A proline at the end of a strand, cradled by several binder side chains, marked this site on IraM, an anti-adapter protein of the Enterobacteriaceae. The binder was a 118-residue nanobody, numbered here sequentially rather than by an antibody scheme. All structures and binding changes were computed, not measured.

Target sequence: MEWIVIDTVICSSSGITFSTVWNKIKLILWYQSDVFLPPGSTFTPINSGIIMNNKQIPLTIYNVTPFNKRFWYLIKNNKDCPGKSVKTKSICPNNQCMLTICPYGLYK

Starting nanobody: QVQLQESGGGLVQAGGSLRLSCAASGYTVSRGMVGWYRQAPGKEREFVAAINNGDITDYADSVKGRFTISRDNAKNTVYLQMNSLKPEDTAVYYCAAFDIRRLSFAYWGQGTQVTVSS

The two are predicted to dock like this:
């Protein structure tokens, strides 16, 4: 049972990552992981996370929703992660980000 | 353990309406995700609609604008309002509940038959 990642958005202010995933149904996963799941990657769920590229990756799923186009646009445009809007490589305005590595290249 | 019981199926004329109900026990619909699937004879089971704990919904393209999924948290029940029914909507309709730990619809009802005559 293999899932395909379509898109991934990180909300660093909350520490929640959102991925749109596909396996006969399209879902939005709400989760925490130290590993970014790129679009086009595939994974298999296991009890403690996922298997991706034959490696076990810890991943905590908080919620799952049906895919909804308007909801996905709200997630992508959510102002909770100010780093998405920052054009320069500078200090992130959000000092409570829980990610160890910023996907936008900002510094804590 | 989780039990899902569908009701509301039956025979209806094309253009008519039906409302299906899915009563859950052992699963709190306000904290999870519940969906409807259908299976016509000789075909694979297909997705119809789903609703989660935040009232985020999705529908198959074939039913958008005609079907509405909803829930009543006090009754722990999910509904599928089916309007403008067509003969191709004829199928057994199944309620399914999502298990986040398995990342799948792991719990299924026994199904209710919907037959739409021309």
């Amino acid at each position: 049972m293999e899932w395909i990642v379509i898109d991934t958005v990180i909300c660093s202010s909350s520490g929640i990552t959102f991925s749109t995933v596909w396996n006969k149904i399209k879902l939005i996963l709400w989760y925490q992981s130290d590993v970014f799941l790129p679009p086009g990657s595939t994974f298999t769920p296991i009890n403690s996370g996922i298997i991706m590229n034959n490696k076990q990756i810890p991943l905590t799923i908080y919620n799952v929703t049906p895919f909804n186009k308007r909801f996905w646009y709200l997630i992508k445009n959510n102002k909770d992660c100010p780093g998405k809007s920052v054009k320069t490589k500078s200090i992130c305005p959000n000092n409570q980000c829980m990610l160890t590595i910023c996907p936008y290249g900002l510094y804590k | 353990q989780v039990q899902l019981q569908e009701s509301g199926g039956g025979l209806v004329q094309a253009g008519g309406s039906l409302r299906l109900s899915c009563a859950a026990s052992g699963y709190t619909v306000s904290r999870g995700m519940v969906g409807w699937y259908r299976q016509a004879p000789g075909k694979e089971r297909e997705f119809v609609a789903a609703i989660n704990n935040g009232d985020i919904t999705d529908y198959a393209d074939s039913v958008k604008g005609r079907f509405t999924i909803s829930r009543d948290n006090a009754k722990n029940t999910v509904y599928l309002q089916m309007n403008s029914l067509k003969p191709e909507d004829t199928a057994v309709y199944y309620c399914a509940a999502f298990d986040i730990r398995r990342l799948s619809f792991a719990y299924w009802g026994q199904g209710t038959q919907v037959t739409v005559s021309s």

That proline, target P66, met binder M33 of CDR1 and A50, N52 and I56 of CDR2. CDR3 covered nonpolar strand residues, with L103 against target W3, L29, F43 and P45. The starting design was the first reference, meaning the best design so far, on which each variant was built.

## Variant 1: N53T/F98W

The predicted binding change for N53T/F98W was a large decrease. In the reference, N53 hydrogen-bonded to target N63, and F98 of CDR3 lay against target L27 and V64. The variant could not be placed reliably. Branched threonine may have missed the bond, or tryptophan may have crowded the strands.

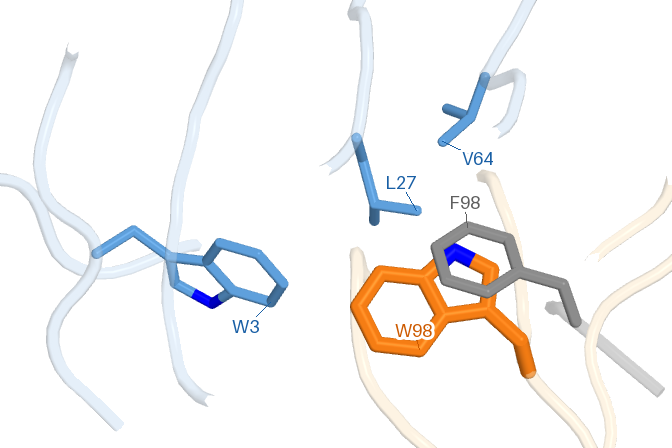
F98W beside target W3, L27 and V64, with the old side chain gray, the new one orange and target residues blue. Dashes in these pictures mark polar contacts in a single prediction; the text goes by what most predictions agree on, which may be fewer bonds.

## Variant 2: I56L/R101F

I56L/R101F amounted to a heavy loss for predicted binding. I56 had touched target T65, P66, N68 and F71, whereas R101 of CDR3 only grazed target I46. No dependable complex emerged. The more engaged position 56 seemed the likelier cause, though neither swap was isolated.

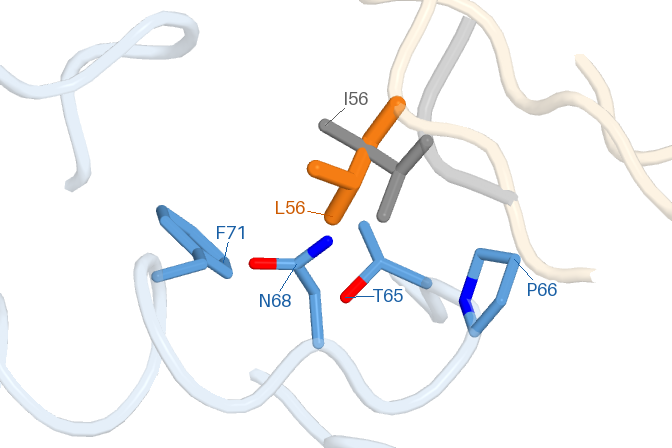
I56L among target T65, P66, N68 and F71.

## Variant 3: G54L/R102A

For G54L/R102A, the computed binding outlook was strongly positive. G54 of CDR2 had made no lasting contact, but leucine reached target W30. In CDR3, A102 merely brushed target P45, as arginine had. Covering an aromatic ring with a nonpolar side chain plausibly helped, although removing the arginine may also have contributed. This variant became the reference.

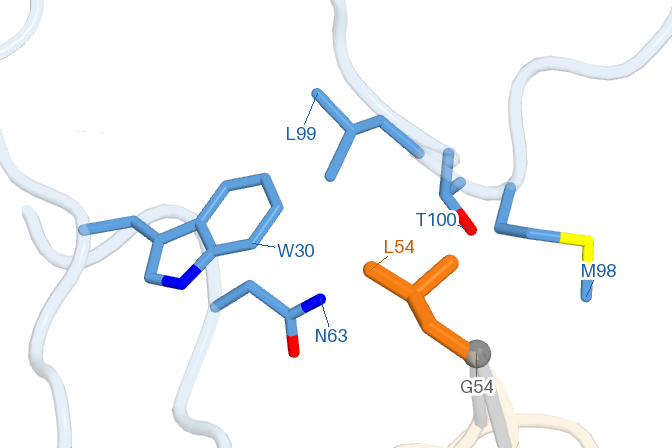
G54L near target W30 and N63, with the old binder laid onto the new pose.

## Variant 4: T57V/D58L

Given T57V/D58L, modelled binding stayed about level. In CDR2, position 57 lost its backbone hydrogen bond to target N68, and position 58 traded target F67 for I25 and P66. Binder L103 gained target I61, while M33 lost target T65 and A50 lost target P66. Gains and losses apparently cancelled, and neither swap was kept.

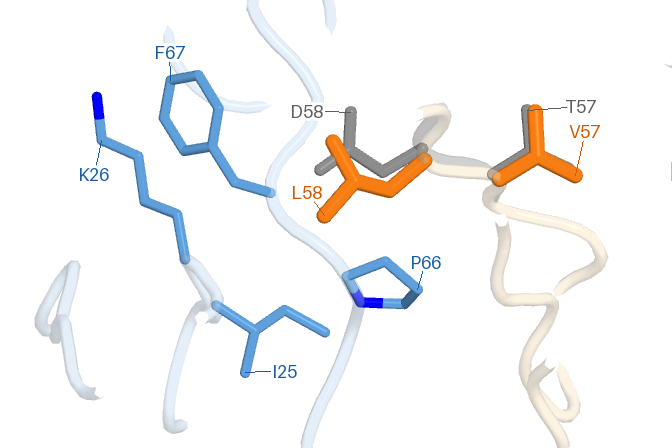
T57V/D58L with target I25, K26, P66 and F67.

## Variant 5: I56L/L103F

Judged against the reference, I56L/L103F conferred much weaker predicted binding. L56 held target T65 and F71 but released P66 and N68. F103 lost target F43, and binder I100 lost target N63. This second setback involving I56L suggested that branching close to the backbone suited position 56, though L103F may have shared the blame.

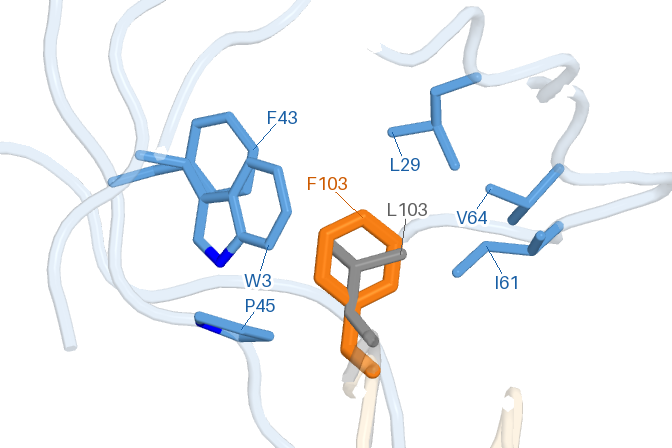
L103F facing target W3, L29, F43 and P45.

## Variant 6: I56V/T57D

The computed binding change for I56V/T57D was negligible. Valine, β-branched like isoleucine, preserved the contacts with target T65, P66, N68 and F71. D57 retained the hydrogen bond to target N68, understandably for a bond made by the binder's backbone. The reference stood.

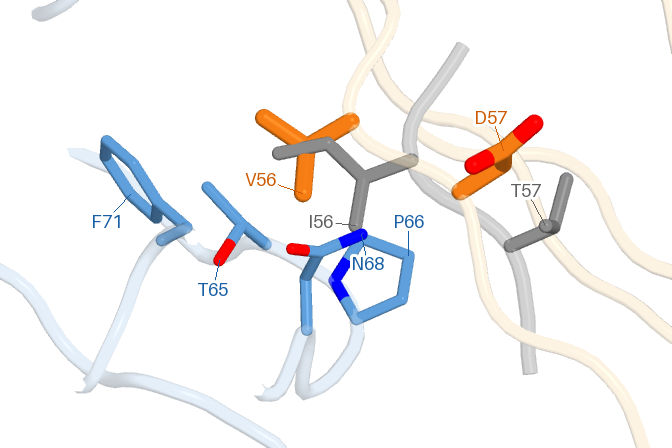
I56V/T57D beside target T65, P66, N68 and F71.

## Variant 7: N52S/T57I

N52S/T57I represented a gain for predicted binding. Serine stayed against target T65 and P66 but lacked asparagine's hydrogen bond to the backbone of target V64. I57 kept its backbone bond to target N68, while binder I100 lost target N63 and V64. These contacts did not explain the improvement. Both swaps entered the reference.

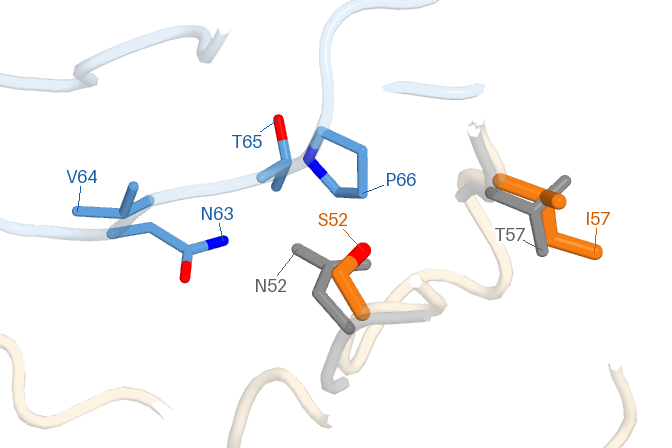
N52S/T57I with target N63, V64, T65 and P66.

## Variant 8: S52A/L103N

The modelled binding outlook for S52A/L103N was strongly negative, and the binder's placement became uncertain. Alanine removed a hydroxyl beside target T65 and P66. Asparagine put a polar amide where leucine had met target W3, L29, F43 and P45. Burying that amide without partners was probably the greater cost.

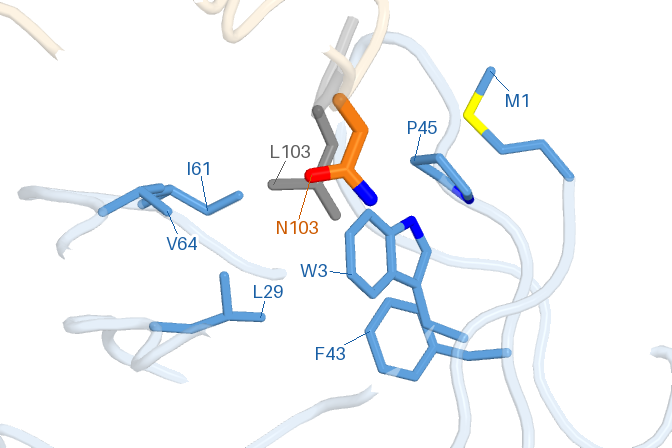
L103N near target W3, L29, F43 and P45, with the variant laid onto the earlier design's pose.

## Variant 9: S52E/A102D

With S52E/A102D, predicted binding dropped steeply, leaving no trustworthy arrangement to inspect. S52 had sat against target T65 and P66, and A102 at the fringe near target P45. Glutamate may have been too long for its space, and either new carboxylate could have been costly to strip of water.

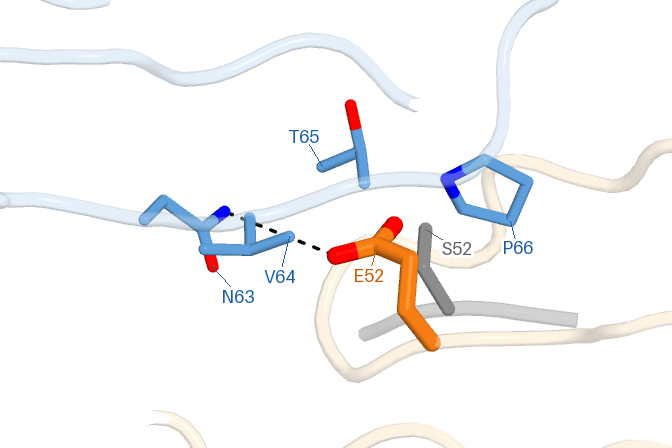
S52E beside target N63, V64, T65 and P66.

## Variant 10: S52Y/I56V

Relative to the reference, S52Y/I56V greatly diminished computed binding, and no settled complex was found. Because V56 had preserved its contacts in variant 6, suspicion fell on tyrosine, whose ring probably could not fit where serine had met target T65 and P66.

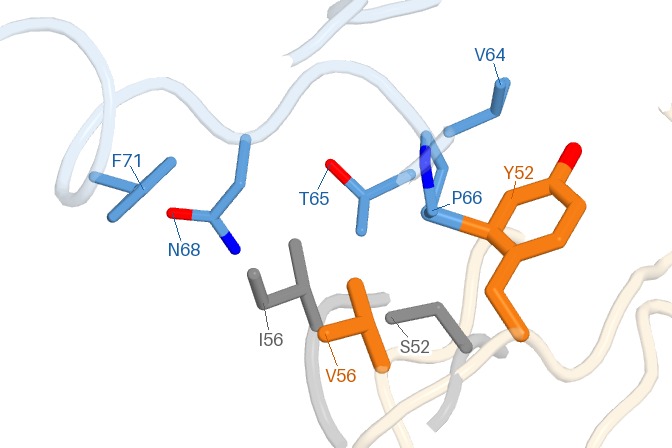
S52Y/I56V with target T65, P66, N68 and F71.

## Variant 11: N53Q/L54Y

For N53Q/L54Y, essentially no binding change was predicted. The longer amide of Q53 still hydrogen-bonded to target N63, and Y54 touched target I101 as well as W30. Binder D58 lost target F67 and S104 lost target M1, perhaps offsetting the added contact. The swaps were not retained.

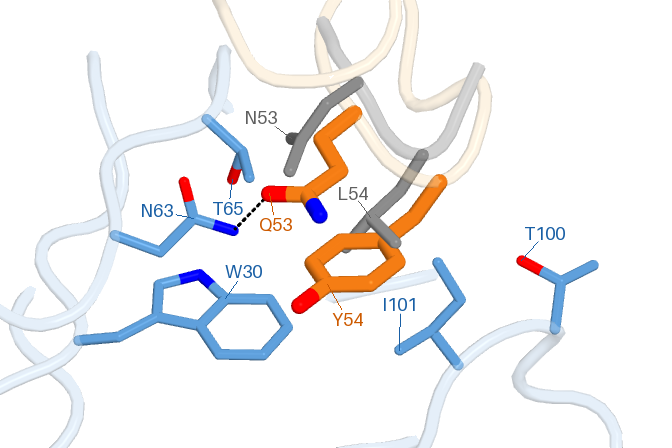
N53Q/L54Y near target W30, N63 and I101.

## Variant 12: M33W/L54Y

M33W/L54Y was a severe loss for modelled binding and gave no reliable geometry. In the reference, M33 lay among target L27, V64, T65 and P66. Since Y54 had just been tolerated beside target W30, the likelier problem was a rigid indole replacing flexible methionine.

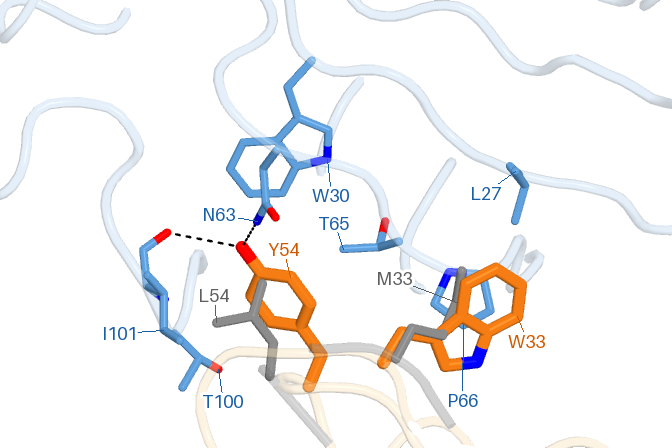
M33W/L54Y with target L27, W30, T65 and P66.

## Variant 13: D58L/F105L

The predicted outlook for binding with D58L/F105L was much poorer. L58 touched target P66 instead of F67, and L105 in CDR3 lost phenylalanine's hold on target I25. Binder I57 lost its bond to target N68 and S104 left target M1, although I100 regained target V64. D58L had been tolerated in variant 4, hinting that the missing ring mattered more.

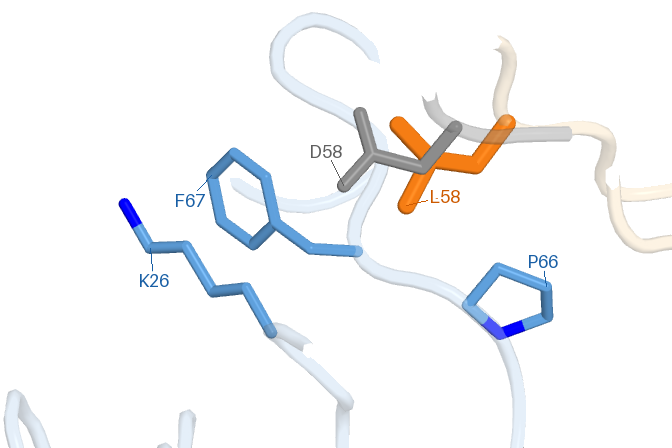
D58L beside target K26, P66 and F67.

## Variant 14: L54T/L103V

Given L54T/L103V, computed binding held roughly steady. Threonine still touched target W30. The smaller V103 kept target W3 and P45 and gave up L29 and F43, but its backbone formed a possibly compensating hydrogen bond to W3. Binder S104 lost target M1. The reference was unchanged.

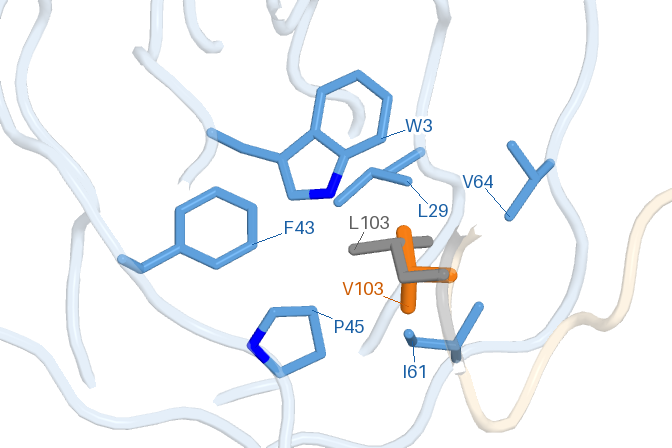
L103V facing target W3, L29, F43 and P45.

## Variant 15: D58T/F98L

Compared with the reference, D58T/F98L conferred far weaker predicted binding. T58 met target P66 and hydrogen-bonded to the backbone of target F67, and binder L54 and I100 also gained contacts. However, L98 lost target L27, F105 lost target I25 and S104 lost target M1. The additions apparently could not replace aromatic cover over the nonpolar strands.

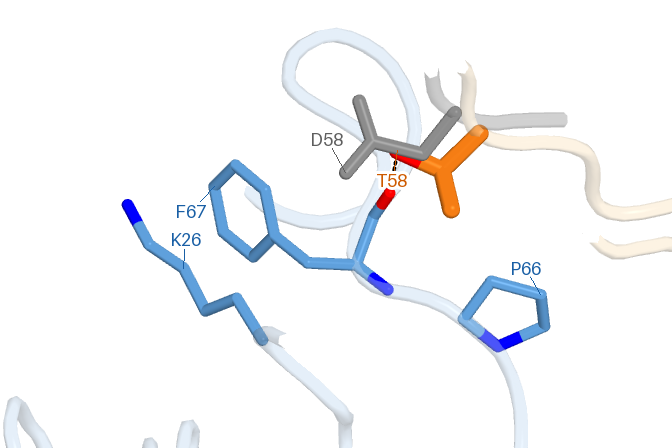
D58T beside target K26, P66 and F67.

## Variant 16: M33W/L54W

The modelled binding change for M33W/L54W was a sharp decrease, with no convincing placement. Tryptophans replaced both the methionine between target L27 and P66 and the leucine on target W30. The echo of variant 12 pointed to crowding at position 33, though L54W was never tested separately.

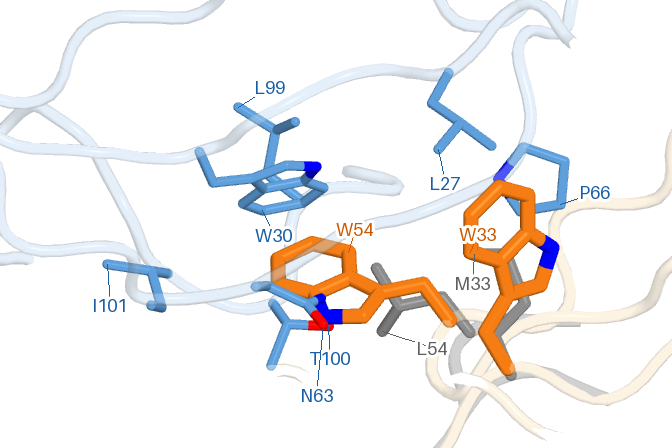
M33W/L54W near target L27, W30 and P66, with the variant laid onto the earlier design's pose.

## Variant 17: L103W/F105Y

L103W/F105Y counted as a gain for predicted binding. W103 kept target W3, L29, F43 and P45 and extended to I61, while Y105 maintained a ring against target I25. Binder F98 gained target I25 as framework F47 lost it, I100 regained target V64, and S104 left target M1. The broad indole may have covered the patch more fully, but credit belonged to the pair, which was kept.

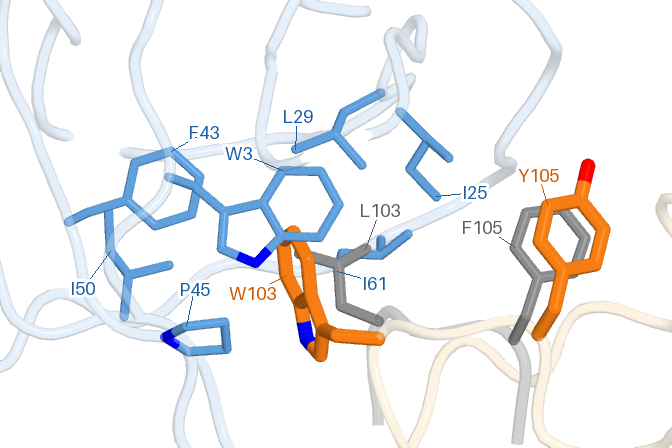
L103W/F105Y among target W3, I25, L29, F43, P45 and I61.

## The resulting design

Variant 17 was the best overall. It carried N52S/G54L/T57I/R102A/L103W/F105Y and was predicted to bind far better than the start, with a confidently modelled interface.

Final sequence: QVQLQESGGGLVQAGGSLRLSCAASGYTVSRGMVGWYRQAPGKEREFVAAISNLDIIDYADSVKGRFTISRDNAKNTVYLQMNSLKPEDTAVYYCAAFDIRAWSYAYWGQGTQVTVSS

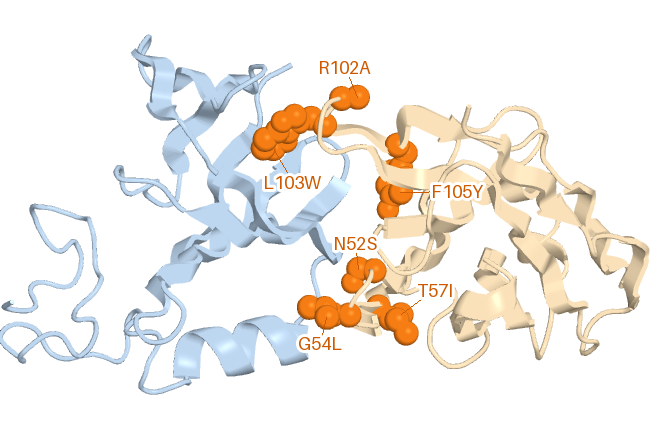
The whole final complex, with the target pale blue, the binder pale orange and side chains differing from the start as orange spheres.

## What IraM asked of a binder

Around target P66, the predictions favored a close fit: flexible methionine at binder position 33, a small residue at 52, and β-branched isoleucine or valine at 56. An amide at 53 bonded to target N63, while position 57 reached target N68 through its backbone and accepted varied side chains. Leucine, tyrosine or threonine at 54 could contact target W30.

Across the nonpolar strands, they favored aromatic residues at binder positions 98 and 105, over target I25 and L27, and a hydrophobic residue at 103, with tryptophan in the best design.

Because swaps came in pairs, the warnings remained inferences. The predictions argued against tryptophan at 33, bulk or charge at 52, leucine at 56, tryptophan or leucine at 98, a polar amide at 103, and loss of the ring at 105.